# Side-chain replacements in a minibinder against a Thalassospira molybdopterin-binding protein

The target was a molybdopterin-binding protein from Thalassospira.

Target sequence: MTESFSGKIKDKLIAAKRKWAEDGRLMTGAPDTARENRLPPGQRLVTDWPVLDLGITPHVTADDYQLEINGQVKKPMTLSFSDLLDLPHVTAKNDIHCVTSWSRYDNHWQGVLATTLAEMVGPLPAARHVLFTAHDGYTTNVRIEQFLDDDVLLAHHWEGEPLSEEHGGPLRVVIPKLYFWKSAKWVRKITFARDDRPGFWEERGYHNNADPWTEERYDTD

Starting binder sequence: HWTPEERALRREEKALPKKIFAIFKRLHKRFRENPQDPSDPEWRRLQREFQALQRRTFQIFLLLQ

This is the structural model for those sequences.
Amino acid sequence: MTESFSGKIKDKLIAAKRKWAEDGRLMTGAPDTARENRLPPGQRLVTDWPVLDLGITPHVTADDYQLEINGQVKKPMTLSFSDLLDLPHVTAKNDIHCVTSWSRYDNHWQGVLATTLAEMVGPLPAARHVLFTAHDGYTTNVRIEQFLDDDVLLAHHWEGEPLSEEHGGPLRVVIPKLYFWKSAKWVRKITFARDDRPGFWEERGYHNNADPWTEERYDTD
Amino acid sequence: HWTPEERALRREEKALPKKIFAIFKRLHKRFRENPQDPSDPEWRRLQREFQALQRRTFQIFLLLQ
């Protein structure tokens, strides 16, 4: 059974889902079907979704969830989960590519586009990097153009169900074009920064950019 | 200044990237040997070992905060 939301959040989610269906909002973030090979080098296709946890699940409930967006922006803000449900939503289809050599096709996410959040806060010209901090203390980083890609979202549903805690519920980042460690679970803070700050894995020898198509897994051997 | 426990954790922390990199190379080798079997037991075992090392790396990070 998927994790159920509290009565207040559940009621708001029901109303929001009705609005999404009425709006007919659909975004296809599917991989380019003209590309004959959807599988990046050194990847094995799987049909399950292996749990990629770091040994701690922060147990943050949707009622208590807050997302802080700060740094080099015009209007820093903190959004509750209820606030996020008021924003425009999309359903996005994309593939997952994990640095540990598995990929899973055709994931359907529901959430808020990164560009929607960026438009609200207004990144300043000095903002060149985006830093993620998760509720368990995990960090990772991307360039701002990677965050502002049209297929990046903050997701709370996968395959029509709320994200489980082990997969990042109530809210996670999804950056389909990079290895999945860049897609921070339980994201608590998004910081727009002038200077890059490599995150947890990047400081420990993982590649700073994480492009699956050029096998950017580790820094040079 | 560091306790014996903290010194042991820091030694382990320094050793973990090499272990993780070694497992990653073994995953790639196993993939090349058996590319078509998504349920390959040895590949799955290496996946679990890789994840155990990742968990330990993060656990040490939290303990040294």

All structures, and all gains, losses and ties in binding, were computed rather than measured.

## Arginine 55 to proline

The design with arginine 55 changed to proline was predicted to bind worse than the starting binder, which remained the incumbent. In the binder's second helix, Arg55 had lain against target Asp53, Leu54 and Gly55 and formed a salt bridge with the aspartate. Proline still met Leu54 and Gly55 but lost Asp53, and binder Gln54 lost its hydrogen bond to target Tyr206. The missing charge pair probably mattered, as may proline's tendency to distort a helix.

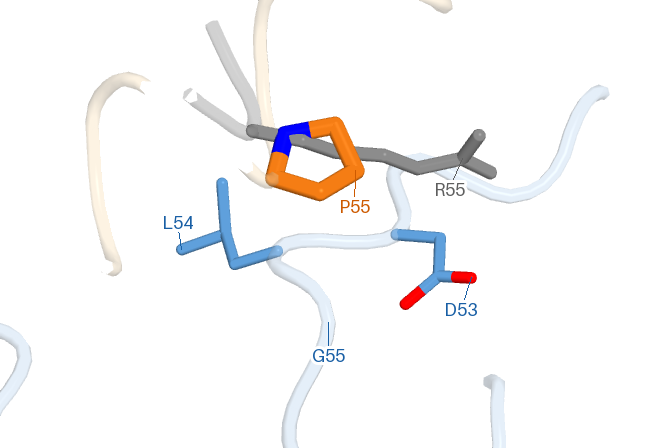
Arginine 55 (gray) to proline (orange), with target Asp53, Leu54 and Gly55 in blue. These views use one predicted model apiece and draw its polar contacts as dashes; the discussion ignores those that don't recur across predictions.

## Histidine 28 to alanine

Per the model, histidine 28 to alanine probably raised affinity, and this design became the incumbent. His28, in the first helix, had rested against target Arg217 and hydrogen-bonded to it. Alanine made no lasting contact, while binder Asp40 settled against target Arg44. These contacts did not readily explain the gain, though alanine's strong preference for helices may have contributed.

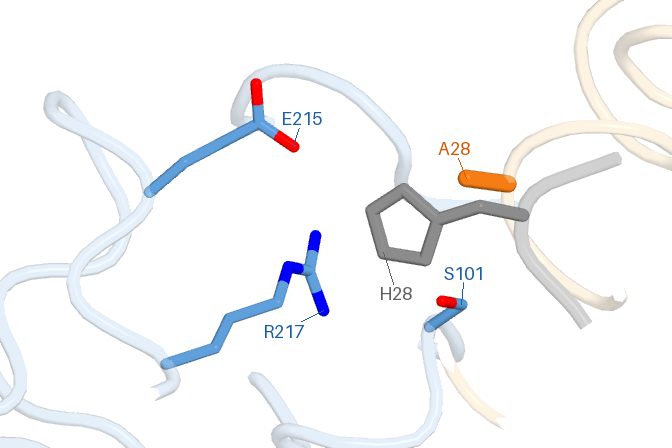
Histidine 28 to alanine, with target Ser101, Glu215 and Arg217.

## Arginine 55 to glutamate

The computed effect of arginine 55 to glutamate on binding was severely detrimental, and the incumbent stood. The variant could not be placed reliably on the target, so its contacts were unknown. Glutamate put a negative charge where arginine had paired with target Asp53, plausibly turning attraction into repulsion. Like proline, it pointed to the value of a positive side chain here.

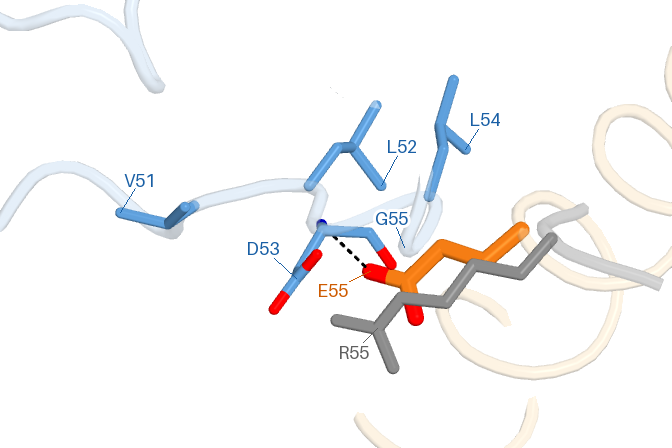
Arginine 55 to glutamate, with the target stretch from Val51 to Gly55.

## Proline 17 to leucine

With proline 17 changed to leucine, the binder was predicted to hold the target better than the incumbent, and the replacement was carried forward. Proline had only grazed target Arg204, whereas leucine lay against it. Binder Gln54 also gained contact with target Leu54, while binder Thr57 parted from target Phe200. Leucine may have helped both by covering the arginine's hydrocarbon stem and by restoring a backbone hydrogen-bond donor to the first helix.

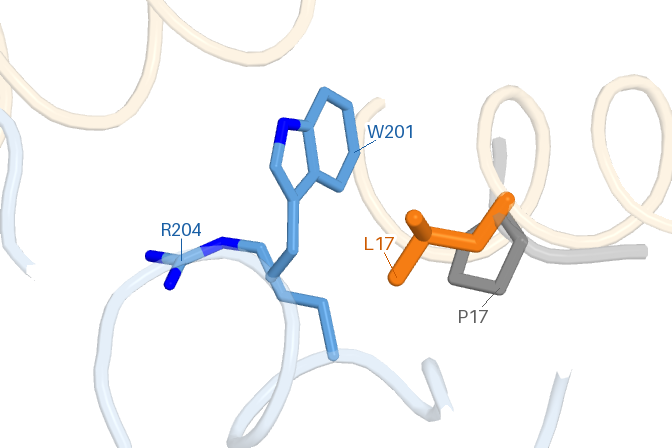
Proline 17 to leucine, with target Trp201 and Arg204.

## Proline 35 to tyrosine

Proline 35 to tyrosine, when placed in the incumbent, seemed unfavorable to modelled binding and was not kept. From the loop between the binder's helices, both residues merely brushed target Arg44, but binder Asp40 lost its close fit against that arginine. Proline's rigidity may have held the loop in a useful shape.

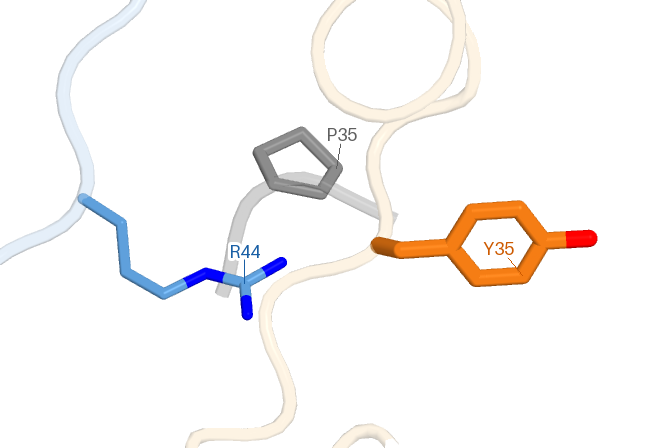
Proline 35 to tyrosine near target Arg44, with the old binder superimposed on the new pose.

## Phenylalanine 61 to valine

The phenylalanine 61 to valine design was predicted to be a far worse binder than the incumbent and was set aside. Phe61, late in the second helix, had leaned on target Phe200. Valine touched both Phe200 and Arg204, but binder Leu62 lost target Ile56. Contacts gained by binder Gln47 and Gln54 did not compensate. A small, branched side chain was probably a poor substitute for a broad ring against an aromatic partner.

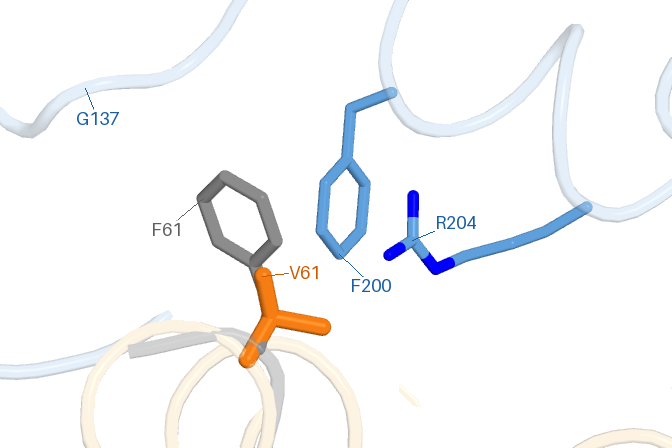
Phenylalanine 61 to valine, with target Gly137, Phe200 and Arg204.

## Phenylalanine 58 to lysine

According to the model, phenylalanine 58 to lysine probably lowered affinity sharply, so phenylalanine stayed. Its ring had reached from the second helix to nestle among target Leu54, Asp136, Gly137, Tyr138 and Phe200. No dependable arrangement of the complex emerged with lysine. Burying a charge in this largely nonpolar site was presumably too costly, even with Asp136 nearby.

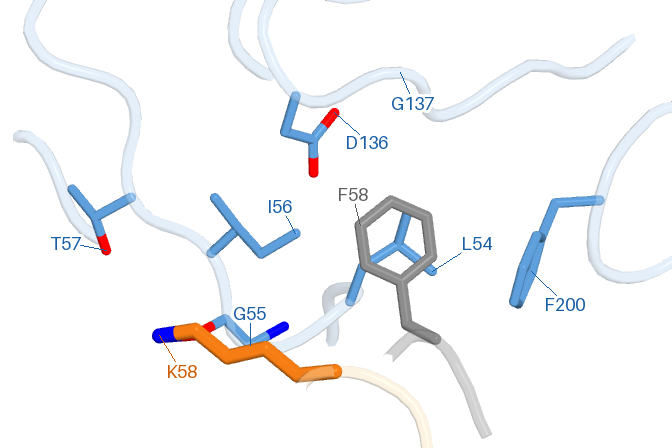
Phenylalanine 58 to lysine, with target residues including Leu54, Ile56, Asp136 and Phe200.

## Glutamate 13 to glutamine

The predicted effect of glutamate 13 to glutamine on binding was detrimental, and the replacement was dropped. Glu13, in the first helix, had formed a salt bridge with target Arg204, which glutamine scarcely reached. Binder Gln54 also slipped away from target Leu54. Since glutamate and glutamine are almost the same size, the lost charge was the likeliest cause.

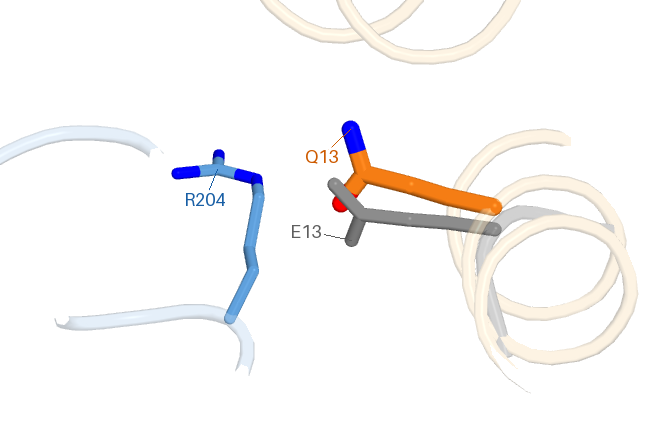
Glutamate 13 to glutamine, with target Arg204.

## Phenylalanine 31 to tyrosine

With phenylalanine 31 changed to tyrosine, the binder was expected to hold the target about as well as the incumbent, which kept its place. Near the end of the first helix, either ring lay along target Gly42, Gln43 and Arg44. The added hydroxyl was apparently accommodated without finding a useful partner.

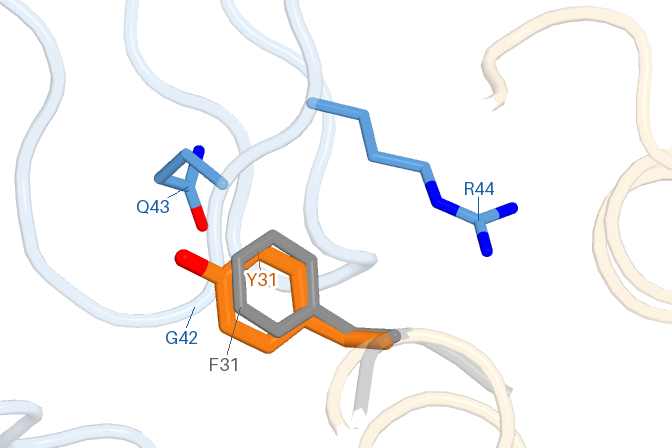
Phenylalanine 31 to tyrosine, with target Gly42, Gln43 and Arg44.

## Phenylalanine 31 to serine

Phenylalanine 31 to serine appeared favorable to computed binding, and this design became the incumbent. Serine preserved the contacts with target Gly42, Gln43 and Arg44. Further back along the first helix, binder Ile20 now met target Tyr206, binder Phe24 met target Thr100, and binder Lys25 met target Tyr218. A small residue may have let the helix settle more closely than either aromatic ring allowed.

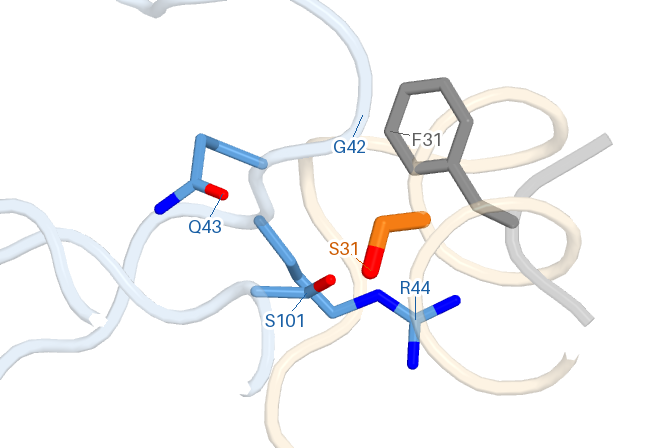
Phenylalanine 31 to serine, with target Gly42, Gln43, Arg44 and Ser101.

## Arginine 30 to leucine

The arginine 30 to leucine design was modelled as roughly as good a binder as the incumbent and was not adopted. This first-helix position hydrogen-bonded to target Arg44 through its backbone, which leucine also did. Binder Pro38 and Trp43 drew away from target Val46, and binder Asp40 fitted less closely against target Arg44, at no evident net cost.

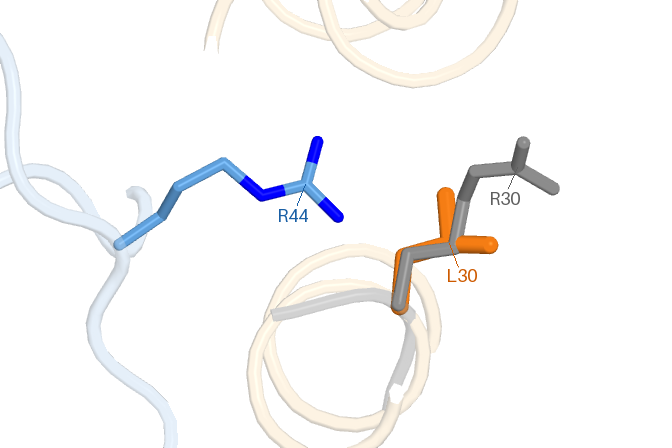
Arginine 30 to leucine, with target Arg44.

## Tryptophan 43 to phenylalanine

Per the model, tryptophan 43 to phenylalanine probably made little difference to affinity, and tryptophan was retained. Early in the second helix, Trp43 had contacted target Arg44, Val46 and Trp102. Phenylalanine exchanged Val46 for Ser101 and kept the others, suggesting that a smaller aromatic ring covered this patch adequately.

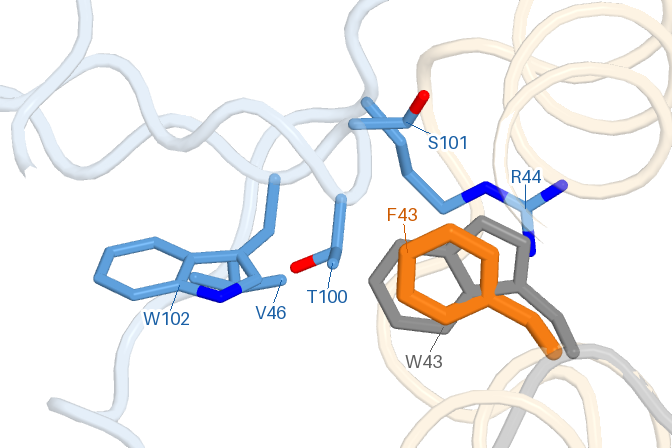
Tryptophan 43 to phenylalanine, with target Arg44, Val46, Thr100, Ser101 and Trp102.

## Aspartate 37 to glutamate

The computed effect of aspartate 37 to glutamate on binding was essentially neutral, leaving the incumbent in place. Either residue made a backbone hydrogen bond from the binder's loop to target Arg44. Contacts shifted elsewhere, but with that bond and the negative charge preserved, the extra length seemed unimportant.

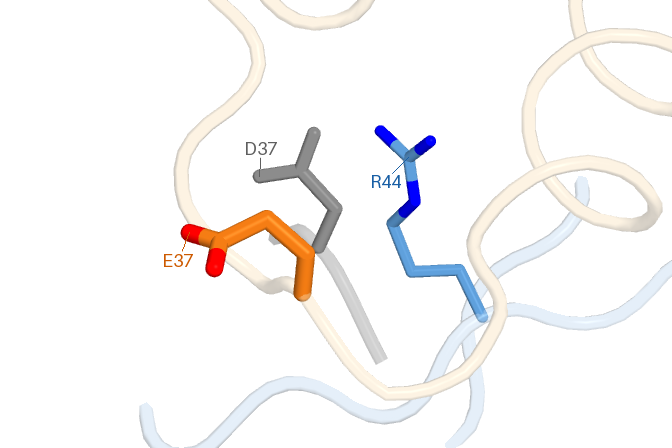
Aspartate 37 to glutamate, with target Arg44.

## Arginine 44 to asparagine

With its own arginine 44 changed to asparagine, the binder was predicted to hold the target about as well as the incumbent, which stood. Binder Arg44, in the second helix, had formed a salt bridge with target Asp48, whereas asparagine found no persistent partner. The bridge may have been worth little, as is common when water competes for both charges.

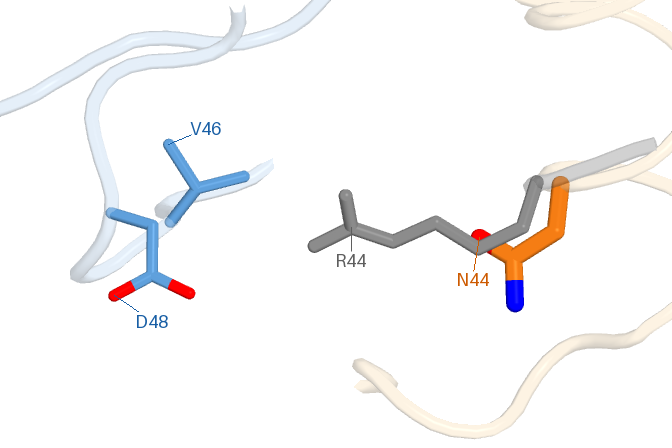
Binder arginine 44 to asparagine, with target Val46 and Asp48.

## Glutamine 47 to asparagine

Glutamine 47 to asparagine seemed inconsequential for predicted binding and was not carried forward. From the second helix, Gln47 had hydrogen-bonded to both the backbone and the side chain of target Thr100. The shorter asparagine kept only the side-chain bond. Hydrogen bonds to target Ser101 shifted from binder Ala28 to Leu27 and Ser31, perhaps offsetting the loss.

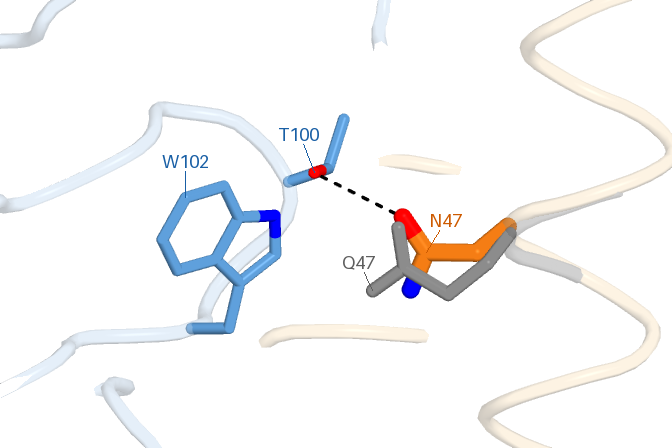
Glutamine 47 to asparagine, with target Thr100 and Trp102.

## Arginine 44 to threonine

The arginine 44 to threonine design was computed to bind about as well as the incumbent and did not displace it. Like asparagine, threonine gave up the salt bridge to target Asp48 without forming a stable contact, while binder Glu13 fitted more closely against target Arg204. The agreement supported the inference that the Asp48 bridge was dispensable.

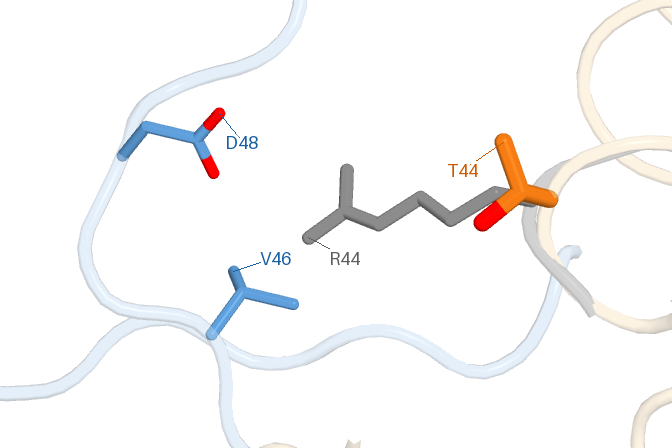
Binder arginine 44 to threonine, with target Val46 and Asp48.

## Leucine 27 to valine

In the model, leucine 27 to valine probably left affinity much the same, and leucine stayed. Both touched target Thr100 from the first helix, and valine added contact with Ser101, including a backbone hydrogen bond. However, binder Ala28 lost its own bond to that serine, and binder Arg32 approached the like-charged target Arg217. The gains and losses may have cancelled.

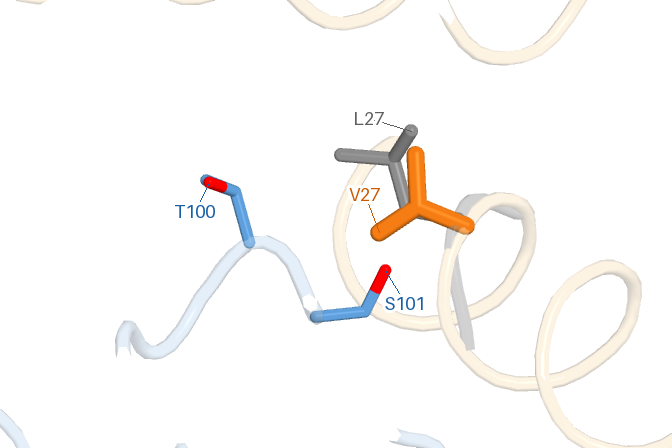
Leucine 27 to valine, with target Thr100 and Ser101.

## Lysine 25 to glutamate

The predicted effect of lysine 25 to glutamate on binding was about neutral, and the incumbent was retained. Lys25, in the first helix, had rested against target Tyr218. Glutamate did likewise and added a hydrogen bond, which perhaps only repaid the cost of displacing water. Beside this uncharged partner, either charge was tolerated.

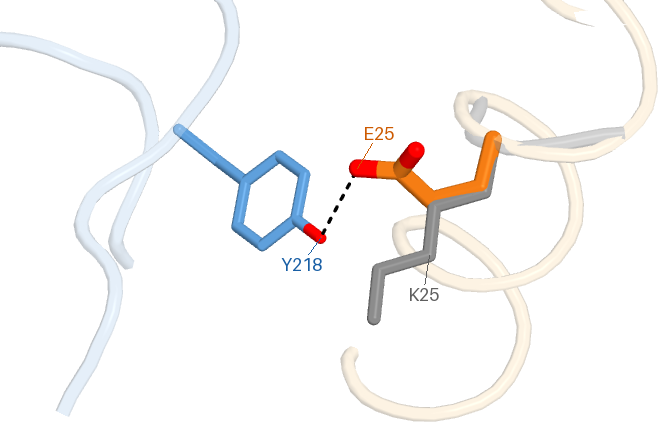
Lysine 25 to glutamate, with target Tyr218.

## The final design and what the target favored

The best design combined histidine 28 to alanine, proline 17 to leucine and phenylalanine 31 to serine. It was predicted to bind far better than the start, with a confidently modelled interface.

Final binder sequence: HWTPEERALRREEKALLKKIFAIFKRLAKRSRENPQDPSDPEWRRLQREFQALQRRTFQIFLLLQ

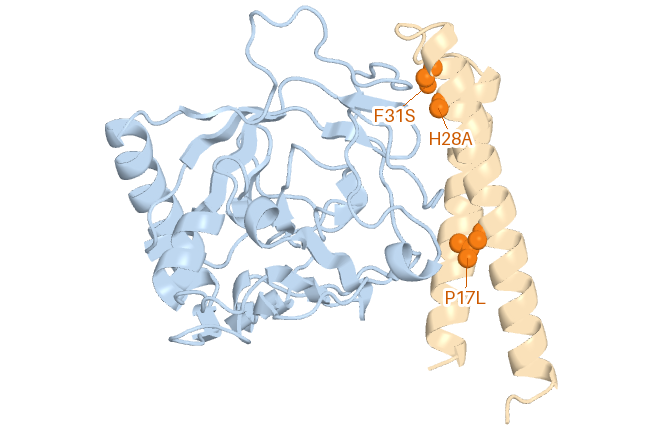
The final complex, with the target pale blue, the binder pale orange and side chains that differ from the start as orange spheres.

The predictions favored aromatic rings at binder positions 58 and 61, against the nonpolar surface around target Phe200. They also favored complementary charges, positive at binder 55 for target Asp53 and negative at binder 13 for target Arg204. Along the first helix, they preferred leucine at 17 and small residues at 28 and 31. Binder Phe21 and Phe24 covered target Tyr206 and Tyr218, and binder Phe50 met target Leu52 and Thr100, but their importance went untested.

Binder positions 25, 30 and 44 tolerated changes of charge, and 27, 37, 43 and 47 accepted conservative replacements. The predictions argued against proline at helical positions 17 and 55, although in the loop at 35 it was preferred to tyrosine, and against neutralizing Glu13. Above all, they disfavored a negative charge at 55, lysine in place of the ring at 58, and shrinking the ring at 61 to valine.